# Heavy-chain and light-chain replacements in an antibody Fv against a Gonapodya prolifera glyoxalase-family protein

The target is a glyoxalase/bleomycin resistance protein/dioxygenase from Gonapodya prolifera.

Target sequence: MVVGYVCLGTNDLEKAKAFYDELLAPLGGKVVLNTGRGLMYSNGTAEAGFLITTPFDKTLPASPGNGPMVAFKASTRKEAKEIYDKAIALGCKDEGAPGLRGPEGPHAFYGAYFRDLEGNKLCIYKSGPADA

Starting antibody Fv, the first baseline: VH: QVQLTESGPGLVAPSQSLSITCTVSGFSPHFLLDHWVRQPPGKGLEWLVVILWDDEKFYNSALKSRLSISKDNSKSQVFLKMNSLQTDDTAMYYCARNAEMSYWGQGTTLTVSS VL: DIELTQSPATLSVTPGDSVSLSCRASQSVEDFLHWYQQKSHESPRLLIKYASTRESGIPSRFSGSGSGTDFTLSINSVETEDFGMYFCQQGHKMRYTFGGGTKLEIK

The predicted pose of the binder on its target:
Amino acid sequence: MVVGYVCLGTNDLEKAKAFYDELLAPLGGKVVLNTGRGLMYSNGTAEAGFLITTPFDKTLPASPGNGPMVAFKASTRKEAKEIYDKAIALGCKDEGAPGLRGPEGPHAFYGAYFRDLEGNKLCIYKSGPADA
Amino acid sequence: QVQLTESGPGLVAPSQSLSITCTVSGFSPHFLLDHWVRQPPGKGLEWLVVILWDDEKFYNSALKSRLSISKDNSKSQVFLKMNSLQTDDTAMYYCARNAEMSYWGQGTTLTVSS
Amino acid sequence: DIELTQSPATLSVTPGDSVSLSCRASQSVEDFLHWYQQKSHESPRLLIKYASTRESGIPSRFSGSGSGTDFTLSINSVETEDFGMYFCQQGHKMRYTFGGGTKLEIK
């Protein structure tokens, strides 16, 4: 893919770190770079990084926008549901409970949607057939 | 396959300025960090400066007023400039890449002597 | 700046001995602590990253442990090729510093 990393804003980096450490740990995500105002998460592979940061323009707060979404890939449908449940328990706003989006089959899409504590829209998903 | 090579003037008089180039060859992923680190003869390593992929820069605070760093992505080069050289700036100068400095050049020696 | 204190300054051992090298930070660096080996007339070589992750190609006799302020590099059964300088380095919040080094030498 051509995406090197995605970046979402926060107004409270410590709170964001506590949240994303918990959310991304099951996916192998950990902070590999702390710039002081930003945290880069990686799973140690060539897959895209995830940067959560306070805004470069300090005169305006971070905002979630309408339209942007970041999707994180789970290994199984069970894992996707477990991560969604954790997000809800951490105070995230629900944006679509775990379930199929479309027909079952070898190319099925199982997704769960929520907003992080800043209001950024997220998806946790698994593509492919039901868990074995 | 990533290789770093430093080149510099070798010998410089006190009060002059240093310019050193790090040339990177081989394939590199996008969001890179490039450091300059020096080592005086028989002594330890001293970090000088880093430049991030988005041109953000962070400096050793004791040396910040004398240092600048820049890059030319079209030539795969990173540049260090250091002003007001003194004899205690004599050292091996290395460039290194990544947050954990997983790649190092062979170093280039700078001698500051009248 | 975060000061890294390495001890001992020099460690004299016989090949086959197992050793531990210490690195202590003046304040927490979380796990942004890395270990390097430097042999005479060579560039530093990364051994352990993020406190405990062995770099690819590094022999399994090298291991790292610790977090926060206290870190250890362990070498189980030192080999003759292991003699040289060992440095720790931290990059927490982009304020990079190196420890003063530990010299591992033959007894």

Every structure and outcome below is computed: a structure prediction model's interface score, not a laboratory assay, decides how each mutant is judged. Residues are numbered sequentially along each chain.

## Heavy-chain Phe31→Trp with heavy-chain Ala99→Pro

Heavy-chain Phe31 sits in CDR-H1 and packs against target Gly4, Tyr5 and Met40. Heavy-chain Ala99, in CDR-H3, makes only marginal contact with target Val32 and Leu33. This mutant replaces both.

What the pair produces, where the target is concerned, is predicted to be essentially unaltered binding, so the baseline stays. Trp31 rests on target Tyr5, Val32 and Met40, giving up Gly4, while Pro99 remains marginal. One large aromatic side chain probably substitutes for another here, though the pairing could hide small opposing effects.

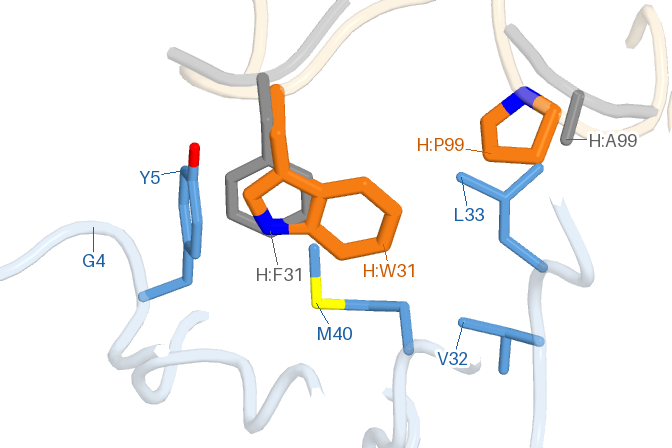
Close-up of heavy-chain Phe31→Trp and Ala99→Pro, with the old side chains in gray, the new ones in orange and target residues, including Tyr5, Val32 and Met40, in blue. The close-ups each come from a single predicted structure, whose polar contacts are dashed; some don't hold up in repeat predictions, and the text doesn't count them.

## Light-chain Phe32→Asn

Light-chain Phe32 belongs to CDR-L1. Its ring lies against target Val31, Val32, Leu33 and Asn34, a mostly apolar stretch of strand. The replacement is a small, polar amide.

The predicted effect of Phe32→Asn on binding is strongly negative, and the baseline stays. The model no longer settles on a trustworthy arrangement of the two proteins, so there are no new contacts to read. The likely reason is polarity: asparagine offers little to the valines and leucine that the ring covered.

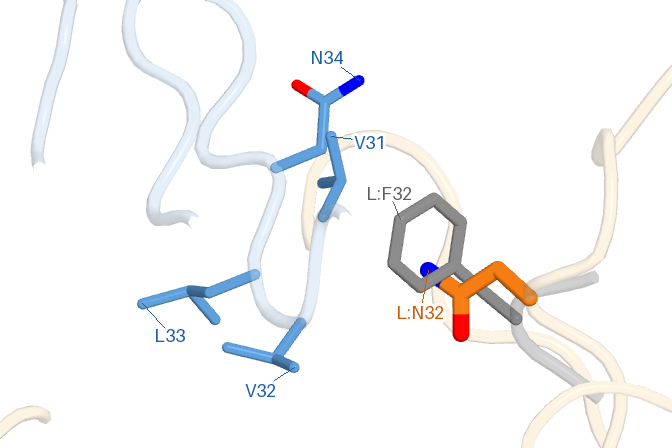
Close-up of light-chain Phe32→Asn beside target Val31, Val32, Leu33 and Asn34.

## Light-chain Met94→Lys

Light-chain Met94, in CDR-L3, packs against target Leu33, Asn34 and Thr35. The replacement keeps a long, flexible side chain but ends it in a positive charge.

Met94→Lys, applied to this binder, is predicted to yield a far looser binder of the target. The baseline is unchanged, and the mutant's pose is too uncertain to interpret. Since length is roughly preserved, the added charge beside target Leu33 is the likelier problem.

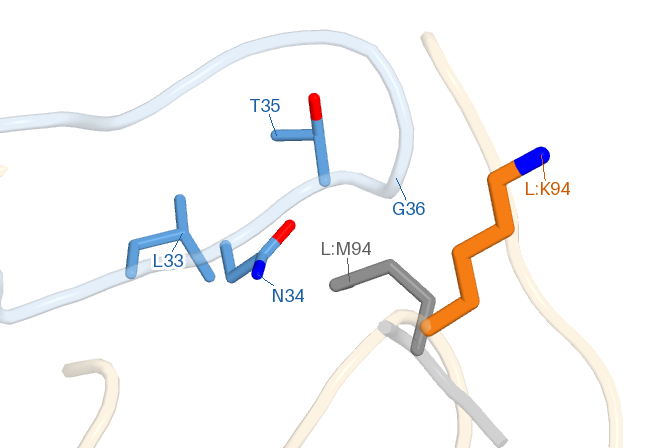
Close-up of light-chain Met94→Lys near target Leu33, Asn34, Thr35 and Gly36.

## Heavy-chain Leu52→Phe with light-chain His92→Tyr

Heavy-chain Leu52, in CDR-H2, only grazes target Thr35. Light-chain His92, in CDR-L3, has a similarly faint contact with target Asn34. Both become larger aromatic residues or gain a phenol.

Relative to the baseline, predicted target engagement is reduced, and neither replacement is kept. Phe52 does pack more fully on target Thr35, and Tyr92 still just grazes Asn34, but heavy-chain Phe31 loses its packing on target Tyr5. Added bulk at the edge may come at the expense of a better contact elsewhere; which replacement is responsible cannot be told.

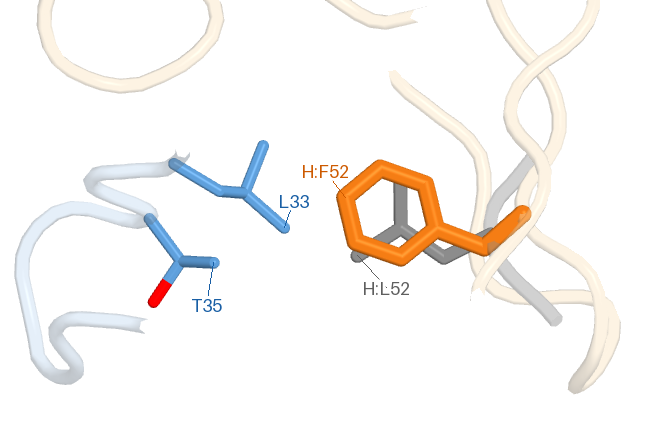
Close-up of heavy-chain Leu52→Phe with target Leu33 and Thr35.

## Heavy-chain Phe58→Leu with light-chain Tyr96→Phe

Heavy-chain Phe58, in CDR-H2, touches target Thr35 lightly. Light-chain Tyr96, in CDR-L3, touches target Leu33 just as lightly. One replacement removes an aromatic ring; the other removes a hydroxyl.

The predicted affinity of this mutant, set against the baseline, comes out far behind, and the baseline stays. No reliable pose emerges. Such slight starting contacts do not explain so large a loss, and the pair leaves open which replacement causes it.

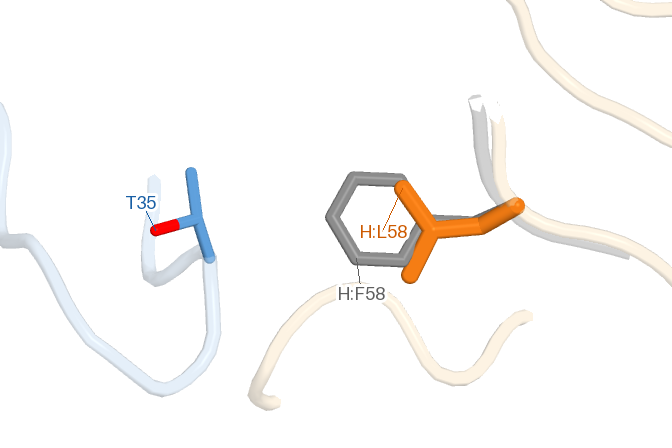
Close-up of heavy-chain Phe58→Leu near target Thr35, with the mutant laid onto the earlier design's pose.

## Heavy-chain Leu33→Glu with heavy-chain Leu52→Thr

Heavy-chain Leu33, in CDR-H1, packs on the target's own Leu33, one leucine against another. Heavy-chain Leu52, in CDR-H2, is at the margin near target Thr35. The first replacement introduces a negative charge, the second a small polar side chain.

What this pair produces is, by prediction, much weaker binding. The baseline is retained, and the modelled complex is too ill-defined to give contacts. A charged carboxylate facing target Leu33 is a plausible cause, although Leu52→Thr may contribute.

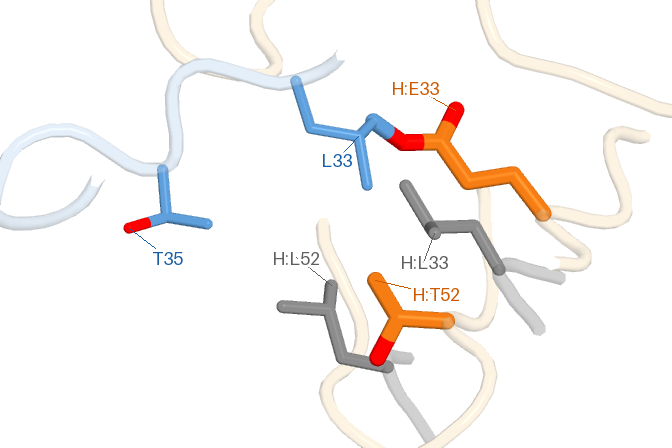
Close-up of heavy-chain Leu33→Glu and Leu52→Thr with target Leu33 and Thr35.

## Heavy-chain Phe31→Tyr

Heavy-chain Phe31 returns, this time alone. In the baseline it packs on target Gly4, Tyr5 and Met40, and the replacement adds a hydroxyl to the same ring.

The effect on binding is predicted to be about neutral, so Phe31 stays in the baseline. Tyr31 packs on target Tyr5, Met40 and Gly49 and gains a hydrogen bond to Ser42. The aromatic ring is preserved, which probably explains the tolerance; the extra hydrogen bond brings no clear predicted gain.

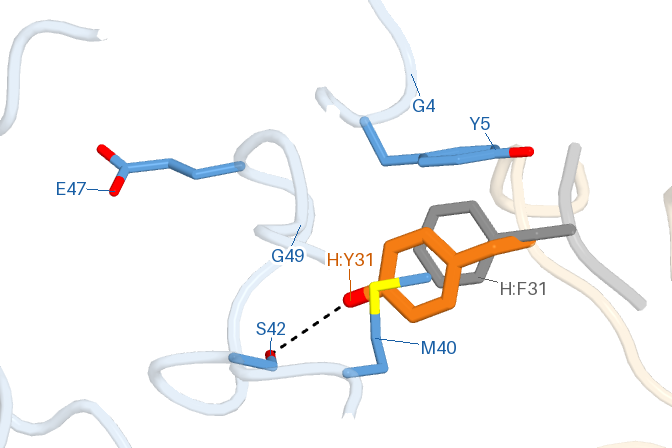
Close-up of heavy-chain Phe31→Tyr with target Tyr5, Met40, Ser42 and Gly49 among the residues drawn.

## Light-chain Phe32→Asn with light-chain Met94→Tyr

Light-chain Phe32 covers target Val31, Val32, Leu33 and Asn34, and light-chain Met94 packs on target Leu33, Asn34 and Thr35. Here the first becomes asparagine again, while the second becomes an aromatic residue with a hydroxyl.

The pair, applied to this binder, is predicted to yield a far looser binder, and the baseline stays. The pose is again unreliable. Phe32→Asn alone already brings a loss of this class, so its polarity may suffice here; the result says little about tyrosine at position 94.

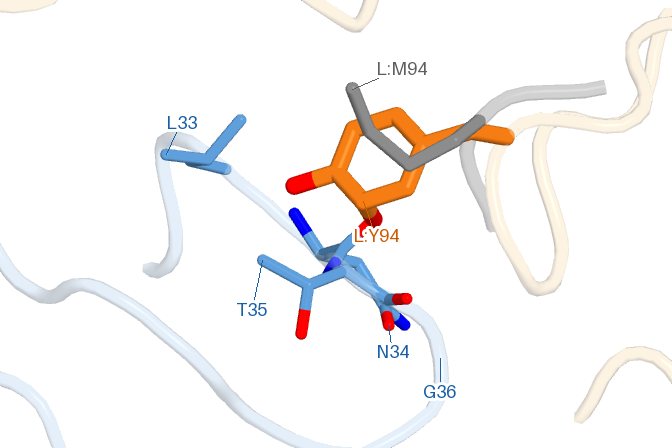
Close-up of light-chain Met94→Tyr near target Leu33, Asn34, Thr35 and Gly36.

## Light-chain Phe32→Leu with light-chain Tyr96→Phe

Light-chain Phe32 still spans target Val31 to Asn34, and light-chain Tyr96 still just touches target Leu33. This mutant puts a smaller apolar side chain at 32 and removes the hydroxyl at 96.

Predicted target engagement is improved relative to the baseline. Both replacements are carried forward, making this the new baseline. Leu32 packs on target Val32 alone, and Phe96 has no steady target contact, so the contact list does not account for the gain. Leucine does keep position 32 apolar, but the benefit cannot be assigned to either replacement.

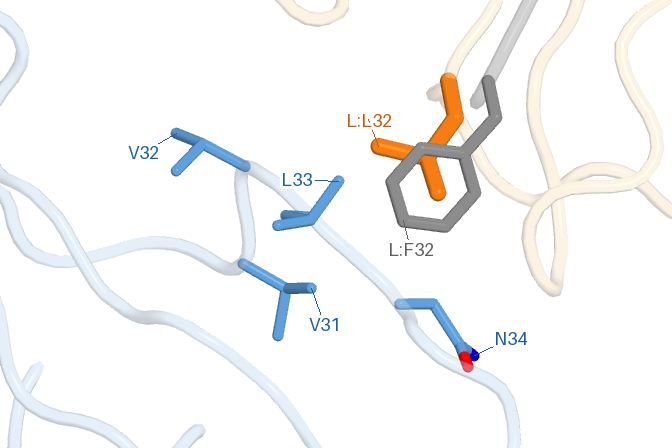
Close-up of light-chain Phe32→Leu with target Val31, Val32, Leu33 and Asn34.

## Heavy-chain Phe31→Tyr with light-chain Lys93→Leu

In the new baseline, heavy-chain Phe31 packs on target Met40. Light-chain Lys93, in CDR-L3, pairs backbone to backbone with target Asn34 by a hydrogen bond and packs on Gly36. The mutant combines a tyrosine at 31 with an uncharged leucine at 93.

The predicted affinity, set against the baseline, comes out about even, and neither replacement is kept. Tyr31 packs on target Tyr5, Met40 and Gly49. Leu93 loses the Gly36 packing but keeps the backbone hydrogen bond, and light-chain Tyr50 gains packing on target Lys30. That bond does not depend on the lysine side chain, which may be why losing it is tolerated.

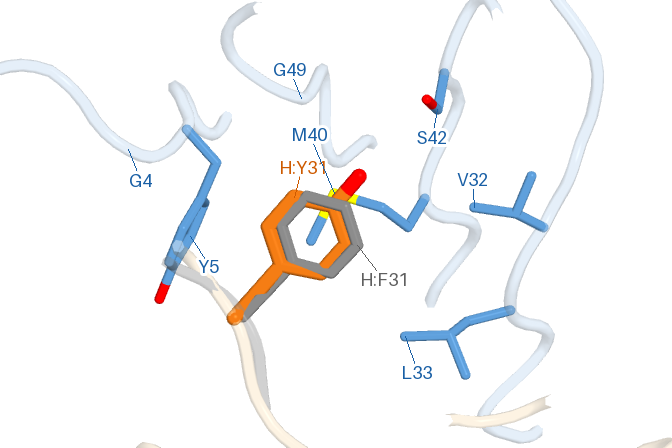
Close-up of heavy-chain Phe31→Tyr, with target Tyr5, Met40 and Gly49 among the residues drawn.

## Light-chain Tyr50→Gln with light-chain Gly91→Ser

Light-chain Tyr50, in CDR-L2, packs on target Val32, and its side chain hydrogen-bonds to that residue's backbone. Light-chain Gly91, in CDR-L3, merely brushes target Asn34. The replacements exchange the ring for an amide and add a small hydroxyl-bearing side chain.

What the pair produces is predicted to be weaker binding, and the baseline stays. Gln50 has only faint contact with target Val31 and Val32, and the hydrogen bond is gone. Ser91 is as marginal as glycine was. Heavy-chain His30 newly packs on target Ala46, evidently without compensating. Loss of the aromatic ring at 50 is the likelier reason, though the pair does not prove it.

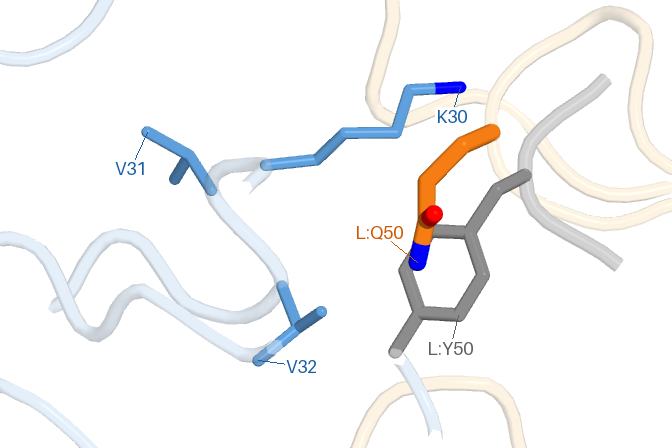
Close-up of light-chain Tyr50→Gln beside target Lys30, Val31 and Val32.

## Heavy-chain Phe58→His with light-chain Glu30→Lys

Heavy-chain Phe58 lightly touches target Thr35. Light-chain Glu30, in CDR-L1, forms a salt bridge with target Lys17, on a helix. The mutant places an imidazole at 58 and reverses the charge at 30.

The effect on binding is predicted to be negative, and the baseline stays. His58 has no steady contact with the target, and Lys30 now sits near target Lys17, like charge facing like. Heavy-chain His30 gains packing on target Ala46 and a hydrogen bond to its backbone, but this does not rescue the mutant. Charge repulsion is a reasonable suspect, with a possible share from position 58.

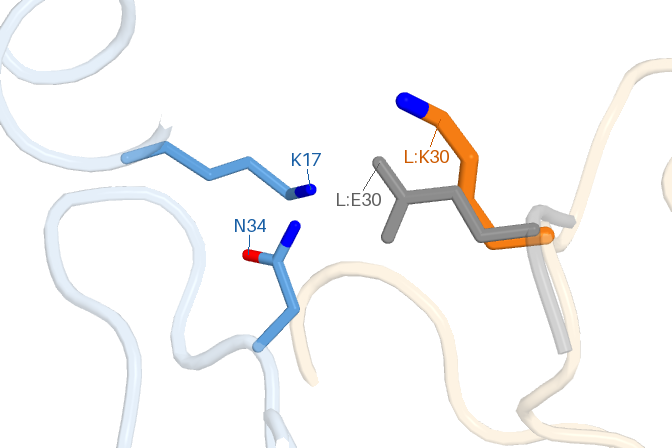
Close-up of light-chain Glu30→Lys with target Lys17 and Asn34.

## Light-chain Glu30→Asp

The same light-chain position is now replaced alone. Glu30 holds its salt bridge with target Lys17; aspartate carries the same charge on a side chain one carbon shorter.

Glu30→Asp, applied to this binder, is predicted to yield a tighter binder of the target, and it joins the baseline. Asp30 keeps the salt bridge, and heavy-chain Phe31 gains packing on target Gly49. Retaining the negative charge fits the result, but the contacts do not show why the shorter acid does better.

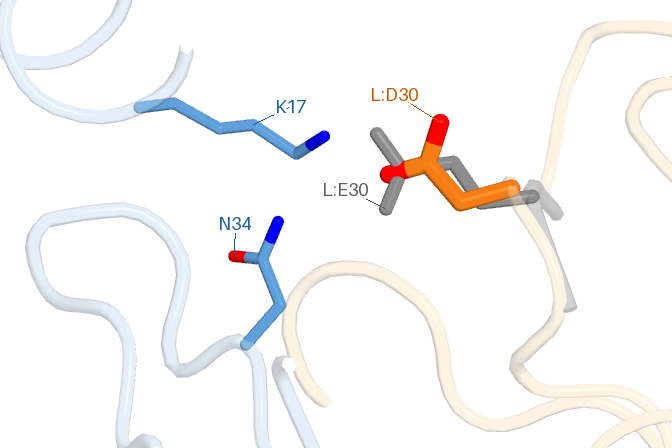
Close-up of light-chain Glu30→Asp with target Lys17 and Asn34.

## Light-chain Asp31→Gln with light-chain Leu32→Val

Light-chain Asp31, in CDR-L1, forms a salt bridge with target Lys30. Its neighbor Leu32, inherited from an earlier mutant, lightly touches target Val31, Val32 and Asn34. The replacements neutralize the acid and shorten the apolar side chain.

Predicted target engagement is greatly reduced relative to the baseline, which stays. Gln31 packs on target Lys30, and its side chain hydrogen-bonds to the backbone of Val31, but the salt bridge is lost. Val32 keeps faint contact with Val31 and Val32, not Asn34. The missing charge opposite Lys30 is a likely contributor, but the two effects are not separated.

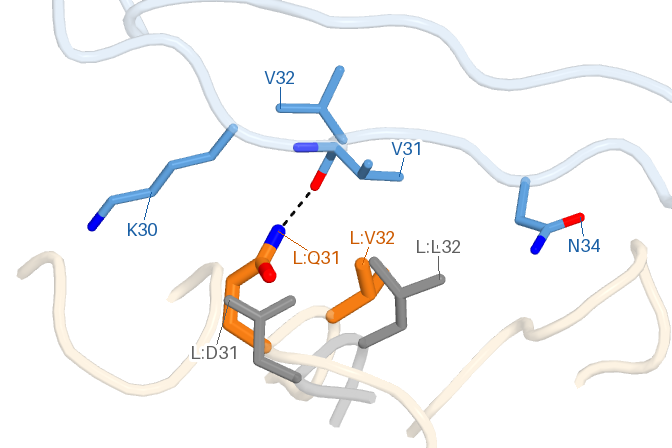
Close-up of light-chain Asp31→Gln and Leu32→Val with target Lys30, Val31, Val32 and Asn34.

## Heavy-chain Leu33→Asp with light-chain Leu32→Phe

Heavy-chain Leu33 packs on target Leu33, and light-chain Leu32 lightly touches target Val31, Val32 and Asn34. The first becomes a short acid; the second reverts to the phenylalanine of the starting design.

The predicted affinity of this mutant comes out far behind the baseline, which is retained. No dependable pose forms. Phenylalanine at light-chain 32 is compatible with the starting interface, so suspicion falls on the negative charge placed against target Leu33, without proof from this pair.

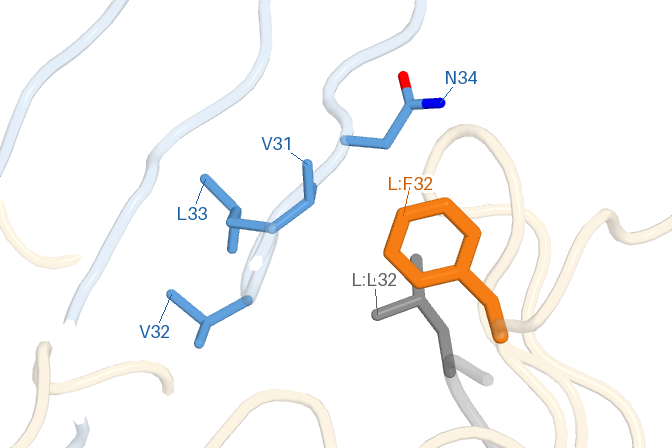
Close-up of light-chain Leu32→Phe with target Val31, Val32, Leu33 and Asn34.

## Heavy-chain Phe31→Trp with light-chain Leu33→Phe

Heavy-chain Phe31 now packs on target Gly4, Tyr5, Met40 and Gly49. Light-chain Leu33, in CDR-L1, has no steady target contact. Both are replaced with larger aromatic residues.

What the pair produces is predicted to be tighter binding, and both replacements enter the baseline. Trp31 keeps all four contacts and adds target Ala48, while Phe33 still does not touch the target steadily. Light-chain Leu32 gains packing on target Asn34, and Tyr50 on Lys30. The wider tryptophan surface may help, but the earlier tryptophan mutant was about neutral, so the gain belongs to the pair in this background.

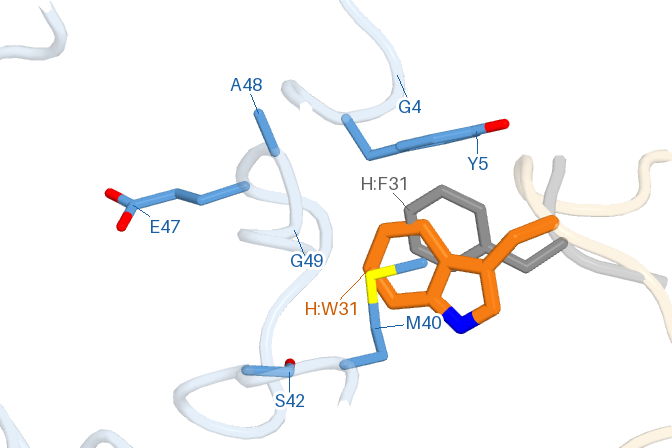
Close-up of heavy-chain Phe31→Trp with target Gly4, Tyr5, Met40, Ala48 and Gly49 among the residues drawn.

## Heavy-chain Leu33→Asp with light-chain Met94→Lys

Heavy-chain Leu33 packs on target Leu33. Light-chain Met94 packs on target Leu33 and Thr35, and its backbone hydrogen-bonds with that of target Asn34. Both apolar side chains become charged, one negative and one positive.

The effect on binding is predicted to be strongly negative, and the baseline stays. The interface cannot be modelled with confidence. Two charges brought to the neighborhood of target Leu33 offer a simple explanation, and Met94→Lys alone already gives a large predicted loss.

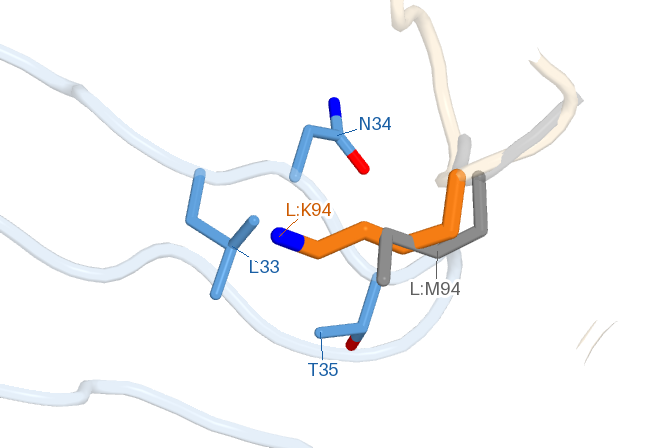
Close-up of light-chain Met94→Lys with target Leu33, Asn34 and Thr35, with the mutant laid onto the earlier design's pose.

## The overall best design

Final antibody Fv: VH: QVQLTESGPGLVAPSQSLSITCTVSGFSPHWLLDHWVRQPPGKGLEWLVVILWDDEKFYNSALKSRLSISKDNSKSQVFLKMNSLQTDDTAMYYCARNAEMSYWGQGTTLTVSS VL: DIELTQSPATLSVTPGDSVSLSCRASQSVDDLFHWYQQKSHESPRLLIKYASTRESGIPSRFSGSGSGTDFTLSINSVETEDFGMYFCQQGHKMRFTFGGGTKLEIK

The best design carries heavy-chain Phe31→Trp and light-chain Glu30→Asp, Phe32→Leu, Leu33→Phe and Tyr96→Phe. It is predicted to bind far better than the starting design, with a confidently modelled interface.

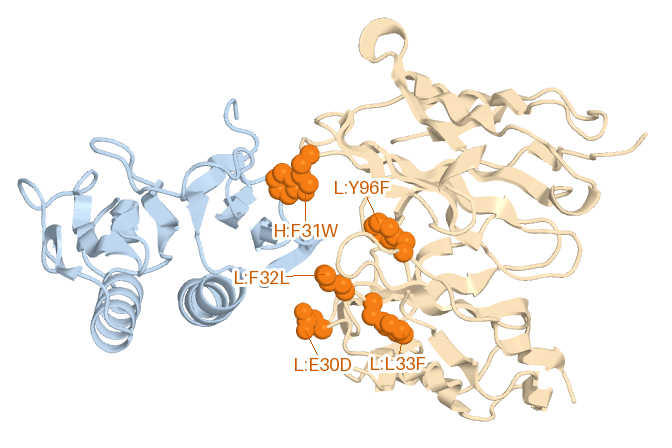
The whole final complex, with the target in pale blue, the binder in pale orange and the side chains that differ from the start as orange spheres.

## What this target wants from a binder

The predictions favor an apolar center around target Leu33. Heavy-chain 33 should stay leucine: every mutant with an acid there fares far worse, though always alongside another replacement. Light-chain 94 suits methionine, and lysine alone is heavily penalized. Light-chain 32 needs an apolar side chain; leucine appears in the best design, while asparagine alone is very costly.

Around target Tyr5 and Met40, heavy-chain 31 wants an aromatic residue. Phenylalanine, tyrosine and tryptophan are all accepted, with tryptophan in the best design but its separate benefit unproven. Heavy-chain Trp53, never varied, packs on target Tyr5, Leu33 and Met40 and hydrogen-bonds to Tyr5, so it is sensibly kept.

The target's lysines favor acids on the light chain: aspartate at 30 for Lys17, and aspartate at 31 for Lys30. Reversing or removing those charges accompanies losses, though only in paired mutants. Light-chain Tyr50 is worth keeping for its packing and hydrogen bond at target Val32. Position 93 seems more permissive, since its backbone makes the hydrogen bond to Asn34.

What to avoid is charge or strong polarity against target Leu33 and its neighboring valines, and positive charge near the lysines. Changes at heavy-chain 52 and 58 also deserve caution, because every mutant containing one is predicted to do worse, even though paired replacements leave the cause unsettled.